# Mutating a minibinder against a dinitrogenase iron-molybdenum cofactor biosynthesis protein

The starting design is a 91-residue minibinder that lays its strands and loops across a target from Pseudomonadota, a dinitrogenase iron-molybdenum cofactor biosynthesis protein. The structures and binding effects here, however plausible, are predictions rather than measurements.

Target sequence: MAEFPLKLAVATKDNISINEHFGHAKQFSVYSTSETGCELLETREVANYCLGQHADESAMGGILEAIKDCYAVFVARIGDGPTAKVHAIGVRAVSEYAYAAVEESLLDYAKRTAAGEEIG

Starting design: MREILKDENYELFFNDSFDAYVLEIGGDTYAFEKDNGKLSLTVEGKSRPSKEALRKANIKIEEYNENPSGISLEEFVIQVVKIIIKIYKSQ

This is the structural model for those sequences.
Amino acid sequence: MAEFPLKLAVATKDNISINEHFGHAKQFSVYSTSETGCELLETREVANYCLGQHADESAMGGILEAIKDCYAVFVARIGDGPTAKVHAIGVRAVSEYAYAAVEESLLDYAKRTAAGEEIG
Amino acid sequence: MREILKDENYELFFNDSFDAYVLEIGGDTYAFEKDNGKLSLTVEGKSRPSKEALRKANIKIEEYNENPSGISLEEFVIQVVKIIIKIYKSQ
């Protein structure tokens, strides 16, 4: 049972569209979202968590730490391996709004969630 | 982090944390990973060869996803990576 407002993390370069791959993202913007409104709370940097670095388990751990208090994380792309890790900490992984407008997508997600849909 | 190919101009390794094969070349980062059971490829970076490299690699990946027979995932990834490297070398 979801308790509103939802805290939603978004992999985005610009807070306009959901335009970052989970493993390439350098930041996650966190929104407080209800059926009728959403508000950017903060942007959390995830320095040195790039896929292309010889990152160890602590690099993934840093990304997971940055989103662990969120109901869901929104990304353009996420692989099956990282999805399992995101689910293991109780966070939903949502890619169906890839490249869509951030605020419209979050509002739609909140309405669907309030209607009882299980998404991510 | 298991190193698979290494050269002064590129490196291919497997990133255990992301379950992804990663190619670093020309300042670009390619990631091969499973997405809903299908192999997918993304690239971060804006070097000139990356658009053609991604296009040609995706043709091979689509064929693999439709018929992944007789070759291991790692062997296939290495084959695609060699295509990408060749494109970068042709400048």

The binder's Phe18 reaches from a loop into a hydrophobic patch formed by target Phe22, Gly23, Leu51, Met60, Ile63 and Pro82. Binder Lys34, Asn36 and Gly37 use their backbones to hydrogen-bond with target Asp80. Along the binder's fourth and fifth strands, Glu33, Ser40 and Thr42 hydrogen-bond to target His21, Arg77 and His24, respectively. Each new design is compared with its parent, the best design so far.

## Asp35→Tyr and Thr42→Ser

Predicted binding is essentially unchanged by this pair. Asp35 forms a salt bridge with target Arg77 but lies near the like-charged Asp80. Tyr35 instead hydrogen-bonds to Arg77 and rests along target residues 77–79. Ser42, a methyl group smaller, loses threonine's contacts with target His21 and His24. Gains and losses may cancel, and the parent stays.

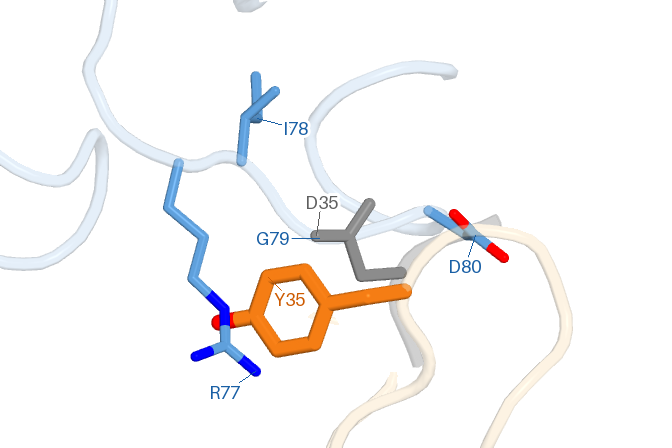
Asp35→Tyr beside target Arg77, Ile78, Gly79 and Asp80, with the old side chain gray, the new one orange and target residues blue. Here and below, any dashes link polar atoms that lie close in one sampled model; the description keeps to bonds found in a majority of the models.

## Phe18→Leu, Val22→His and Asn36→His

Predicted affinity decreases with these mutations, and none is kept. Leu18 leaves the hydrophobic patch for target Tyr49, while His22 loses valine's contact with target Leu51. His36 preserves the backbone bond to target Asp80. The vacated patch is a likely cause, though the mutations are not tested separately.

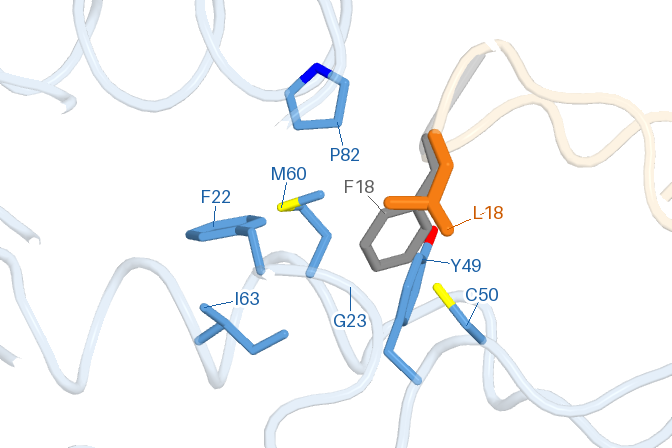
Phe18→Leu with target Phe22, Tyr49, Met60, Ile63 and Pro82.

## Ser17→Glu and Asp35→Val

Predicted affinity rises, and both mutations carry forward. Where Ser17 only grazes the target, the longer Glu17 hydrogen-bonds to target Ser58 and the Ala59 backbone and lies against Met60. Val35 trades the salt bridge with target Arg77 for packing and removes a negative charge near Asp80. Either change could account for the gain.

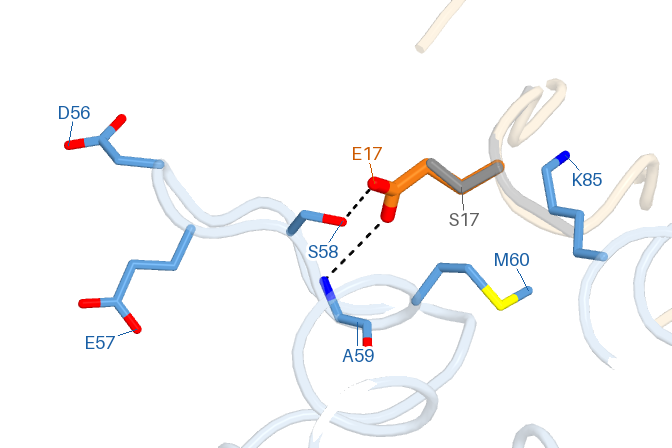
Ser17→Glu with target Ser58, Ala59, Met60 and Lys85.

## Glu17→Leu, Thr29→Asn and Asn36→Tyr

This combination has much lower predicted affinity and is dropped. Leu17 cannot make glutamate's side-chain hydrogen bonds and settles against target Ala55, Glu57 and Met60. The binder shifts, and its Phe18 loses target Phe22, Ala59 and Ile63. Asn29 makes little contact, and a new bond from Tyr36 to target Ser95 apparently cannot compensate.

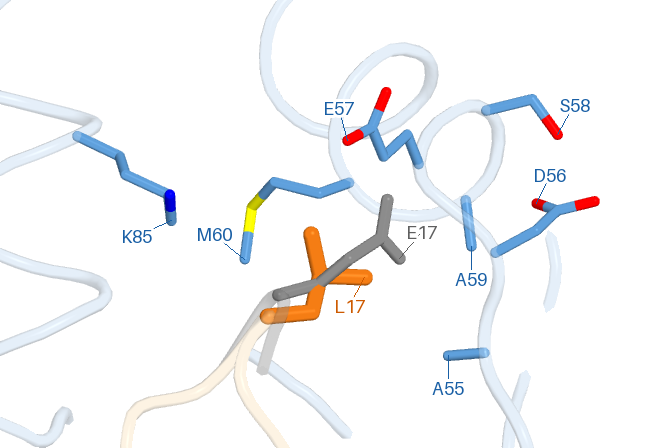
Glu17→Leu with target Ala55, Glu57, Ser58 and Met60.

## Asp19→His and Glu33→Leu

Predicted binding is sharply reduced, so the parent stands. In the parent, Asp19 lies against target Gly81 and Glu33 against Gly79 of the same loop. The new design cannot be placed reliably on the target, leaving no contacts to explain the loss.

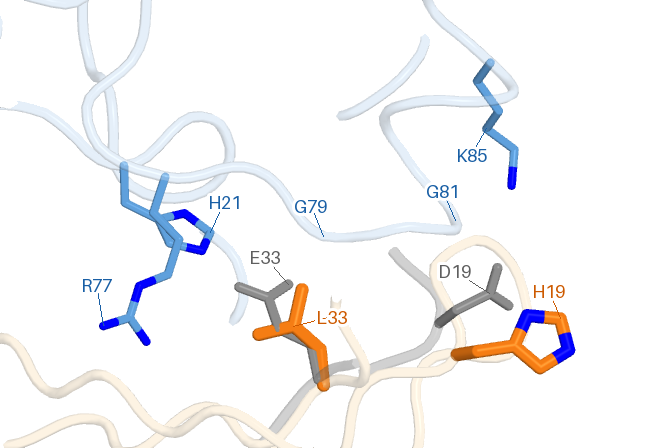
Glu33→Leu and Asp19→His laid onto the parent's pose, near target His21, Gly79 and Gly81.

## Val22→Phe

On its own, this mutation leaves predicted affinity about level and is not retained. Neither side chain makes a lasting target contact from this third-strand position, so the larger ring seems to have nothing to engage in this parent.

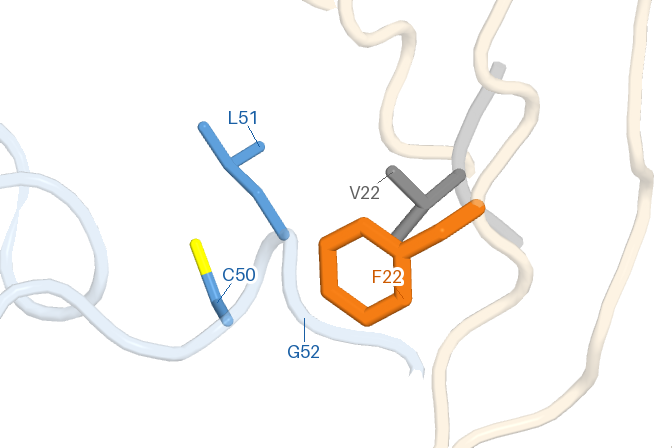
Val22→Phe with target Cys50, Leu51 and Gly52.

## Met1→Asn, Asp16→Trp and Val22→Ile

Predicted binding is about the same, and the parent remains. Asn1 gains a hydrogen bond to the backbone of target Gly52, and Ile22 reaches target Leu51. Trp16, like the aspartate it replaces, only brushes target Lys85, to which binder Glu17 loses its backbone bond. The added contacts bring no clear net benefit.

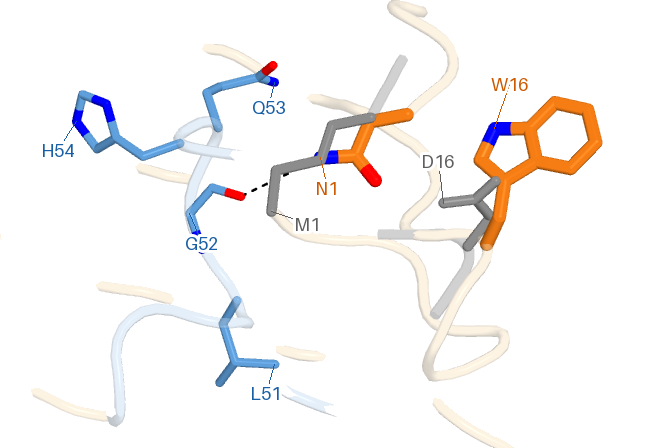
Met1→Asn and Asp16→Trp, with target Leu51, Gly52, Gln53 and His54.

## Ala31→Leu

Predicted affinity increases, making this design the new parent. Ala31, on the fourth strand, hardly reaches target His24, while leucine extends toward Gly23 and Leu51 as well. It may fill spare space at the interface, but its contacts are too light to explain the gain firmly.

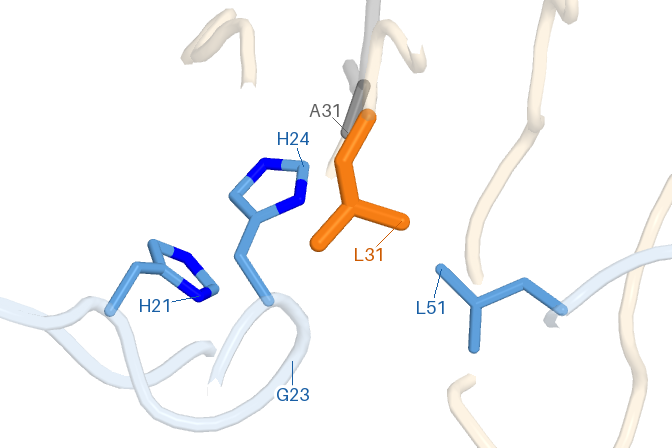
Ala31→Leu with target His21, Gly23, His24 and Leu51.

## Lys6→Leu, Phe13→Val and Phe18→Leu

With these three, predicted affinity falls, and they are discarded. Leu18 again misses most of the hydrophobic patch, touching only target Cys50 and Leu51. Position 13 exchanges target Leu51 and Gly52 for Gln53, and position 6 stays out of contact. Leucine seems a poor substitute for the broad aromatic ring at 18.

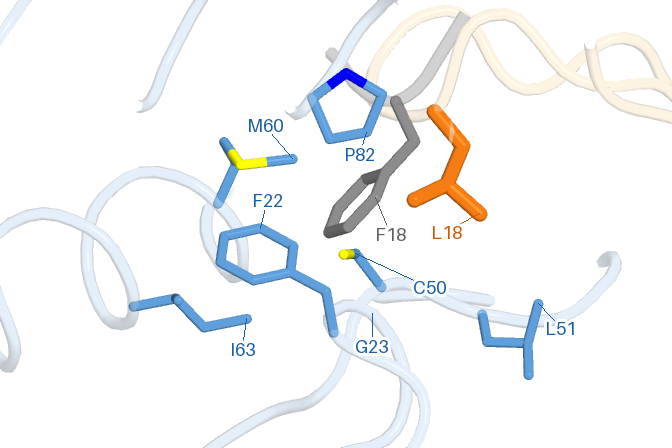
Phe18→Leu with target Phe22, Cys50, Leu51, Met60 and Ile63.

## Glu17→His, Phe18→Leu and Glu44→Arg

Predicted affinity falls steeply, and the parent is kept. The mutations replace Glu17, which bonds to target Ser58, Phe18 in the hydrophobic patch, and Glu44, which forms a salt bridge with target Lys13. No dependable bound arrangement emerges, so the new contacts and each mutation's share of the loss are unknown.

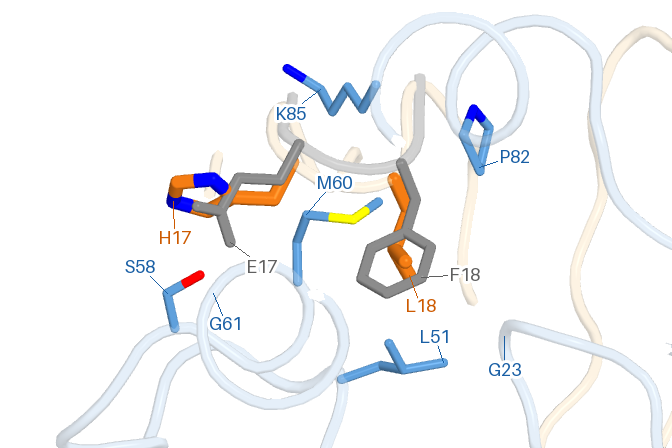
Phe18→Leu and Glu17→His laid onto the parent's pose, near target Gly23, Ser58, Met60 and Pro82.

## Val22→Phe, Thr29→Ser and Glu33→Asp

Predicted binding is greatly improved, and all three carry forward. Binder Phe22 lies against target His24 and Tyr49, where valine touched Leu51. Ser29 keeps threonine's packing against His24 and adds hydrogen bonds to both His24 and Tyr49. Glu33 merely rested on target Gly79, whereas the shorter Asp33 bonds to its backbone and to target His21. Binder Leu31 also settles against target His21 and Gly23.

Val22→Phe alone made no difference in an earlier parent, so the ring may need these neighbors, or the gain may come from the other mutations.

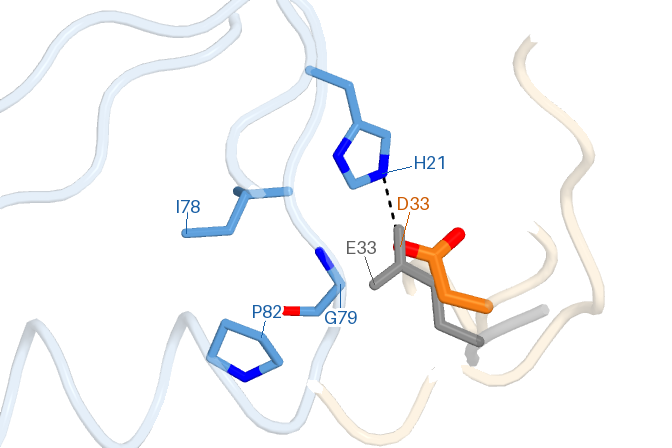
Glu33→Asp with target His21, Ile78, Gly79 and Pro82.

## Glu17→Arg

This single mutation makes predicted affinity far lower and is rejected. Arg17 loses the hydrogen bond to target Ser58 and only skims Glu57, Met60 and Lys85. Farther away, binder Phe22 and Ser29 both lose target Tyr49. The isolated change suggests that glutamate's hydrogen-bond-accepting carboxylate helps seat the binder in a way that a long, positive side chain cannot.

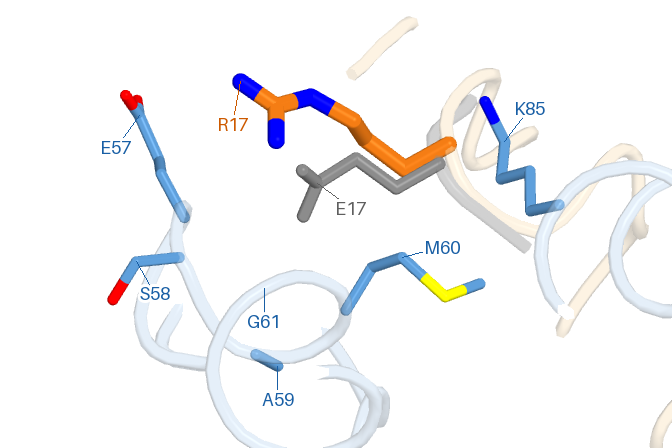
Glu17→Arg with target Glu57, Ser58, Met60 and Lys85.

## Glu17→Ser, Leu31→Tyr and Lys51→Phe

Predicted affinity decreases markedly, leaving the parent in place. Ser17 touches target Met60 but appears too short to bond with Ser58. The bulkier Tyr31 keeps target His24 while exchanging His21 and Gly23 for Arg77. The binder moves, and its Ser29 and Asp33 lose their bonds to the target histidines. Binder position 51 makes no lasting contact in either form.

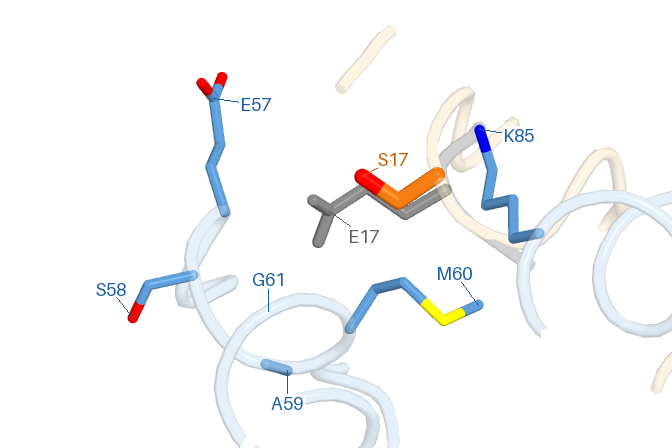
Glu17→Ser with target Ser58, Ala59 and Met60.

## Glu11→Phe and Phe18→Tyr

Predicted binding is reduced, and neither mutation is kept. Tyr18 holds on to target Phe22, Gly23 and Met60 but loses Ala59 and Ile63, perhaps because its hydroxyl suits this nonpolar surface poorly. Phe11 only grazes target Gly52, making position 18 the likelier cause.

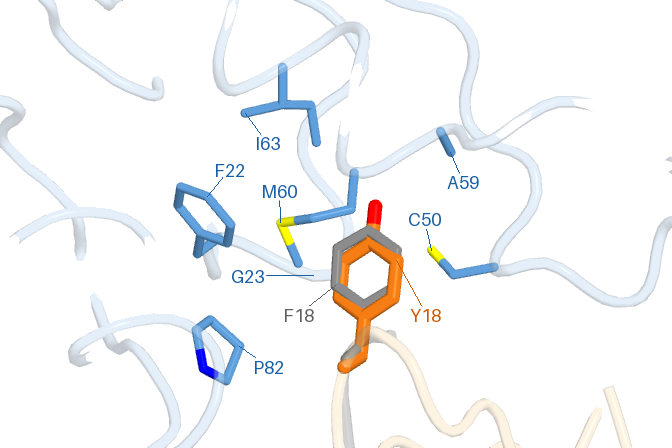
Phe18→Tyr with target Phe22, Ala59, Met60 and Ile63.

## Phe22→Ile, Leu31→Phe and Val35→Lys

A large fall in predicted affinity rules this design out. Ile22 gives up the ring's contacts with target His24 and Tyr49, and Phe31 retains His24 but loses His21 and Gly23. Lys35 bonds to the backbone of target Ile78 instead of resting on Arg77. Binder Ser29 also leaves His24, suggesting that the fit around the histidines is disrupted.

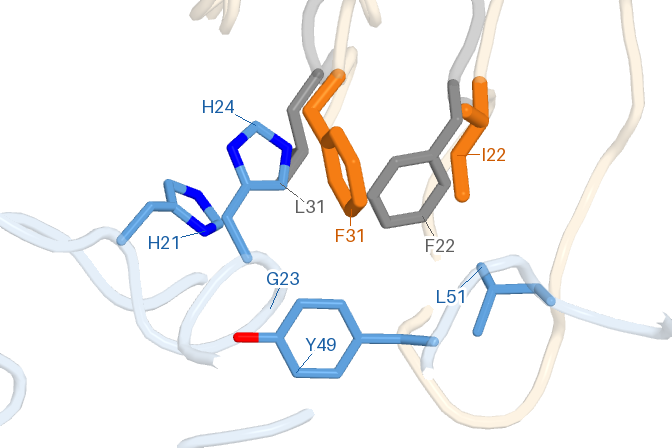
Leu31→Phe and Phe22→Ile with target His21, Gly23, His24 and Tyr49.

## Leu31→Ile and Glu44→Lys

Predicted affinity holds roughly steady, and the parent stays. Ile31 keeps leucine's contacts with target His21, Gly23 and His24. Glu44 pairs with target Lys13 while sitting near Glu20, whereas Lys44 pairs with Glu20 while sitting near target Lys26. Either charge meets both attraction and repulsion, which may explain the tie.

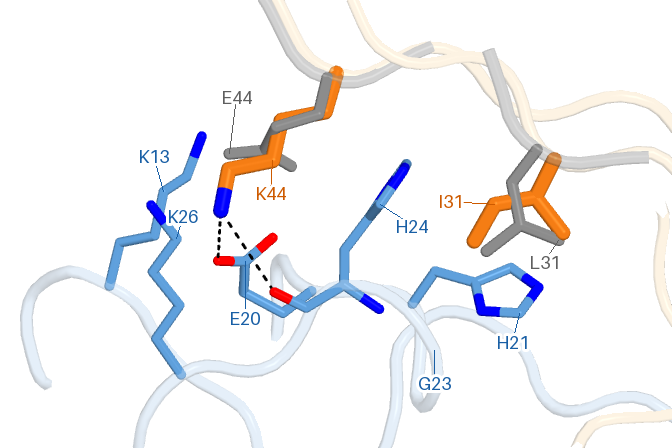
Glu44→Lys and Leu31→Ile with target Lys13, Glu20, His21, His24 and Lys26.

## Glu3→Arg, Phe18→Val and Leu31→Lys

Predicted binding is heavily reduced, and the set is dropped. The small Val18 loses the hydrophobic patch, and Lys31 replaces nonpolar packing with a positive charge near target Arg77. Both plausibly contribute as the binder shifts and its Glu17 loses the bond to target Ser58. Position 3 remains out of contact.

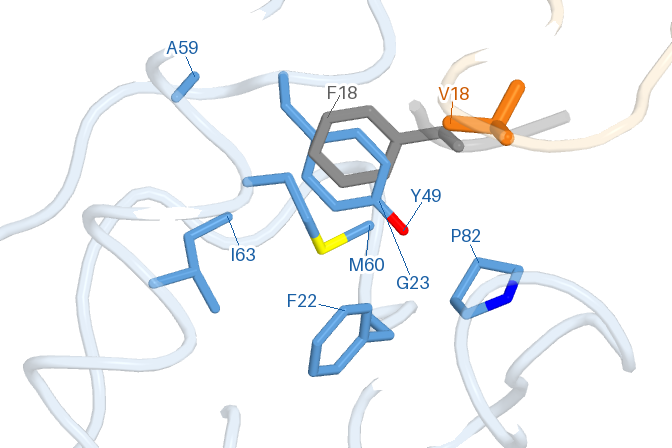
Phe18→Val with target Phe22, Tyr49, Met60, Ile63 and Pro82.

## Glu17→Ile and Ser29→Leu

Predicted affinity is much lower, so neither mutation carries forward. Both replace hydrogen-bonding groups with hydrocarbon. Ile17 leaves target Ser58 for Asp56 and Glu57 while keeping Met60, and Leu29 moves from target His24 and Tyr49 to Leu51 and Gly52. In the shifted complex, binder Phe18 loses target Phe22 and Gly23, suggesting that the polar contacts help hold the binder in register.

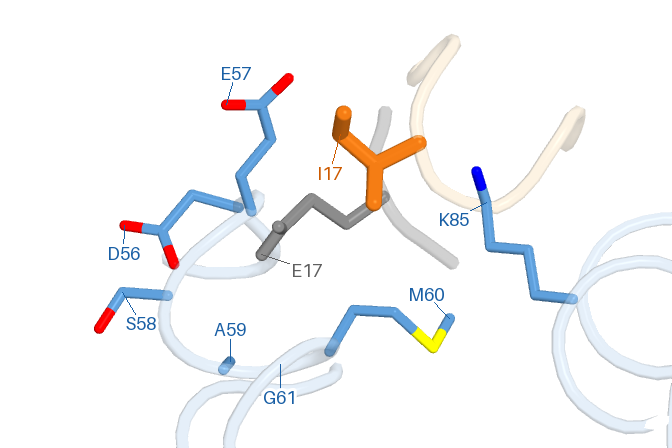
Glu17→Ile with target Asp56, Glu57, Ser58 and Met60.

## The resulting design and the target's preferences

The best design combines Ser17→Glu, Val22→Phe, Thr29→Ser, Ala31→Leu, Glu33→Asp and Asp35→Val. Its predicted affinity is far higher than the starting design's, and its interface is modelled with confidence.

Final design: MREILKDENYELFFNDEFDAYFLEIGGDSYLFDKVNGKLSLTVEGKSRPSKEALRKANIKIEEYNENPSGISLEEFVIQVVKIIIKIYKSQ

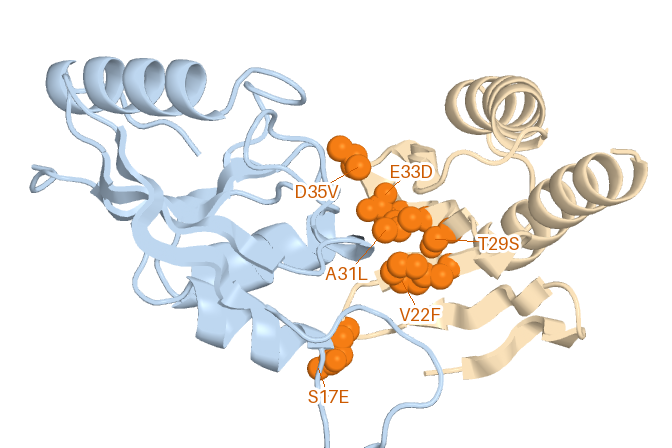
The whole final complex, with the target pale blue, the binder pale orange and side chains that differ from the start as orange spheres.

In the binder's loop, the predictions favor glutamate at 17 to bond with target Ser58, and phenylalanine at 18 to cover target Phe22, Gly23, Ala59, Met60 and Ile63. Every design that replaces either fares worse, although only Glu17→Arg is tested alone.

On the strands, they favor a medium aliphatic side chain at 31, leucine or isoleucine, against target His21, Gly23 and His24. Phenylalanine at 22 and short hydrogen-bonding residues at 29 and 33 are supported as a group, and valine at 35 only alongside Glu17. Backbone bonds to target Asp80 and hydrogen bonds to Arg77 complete the interface, while position 44 appears to accept either charge.

The predictions argue against nonpolar or positive residues at 17, smaller or hydroxyl-bearing ones at 18, leucine at 29, and aromatic or positive ones at 31, though most of that evidence comes from combined mutations.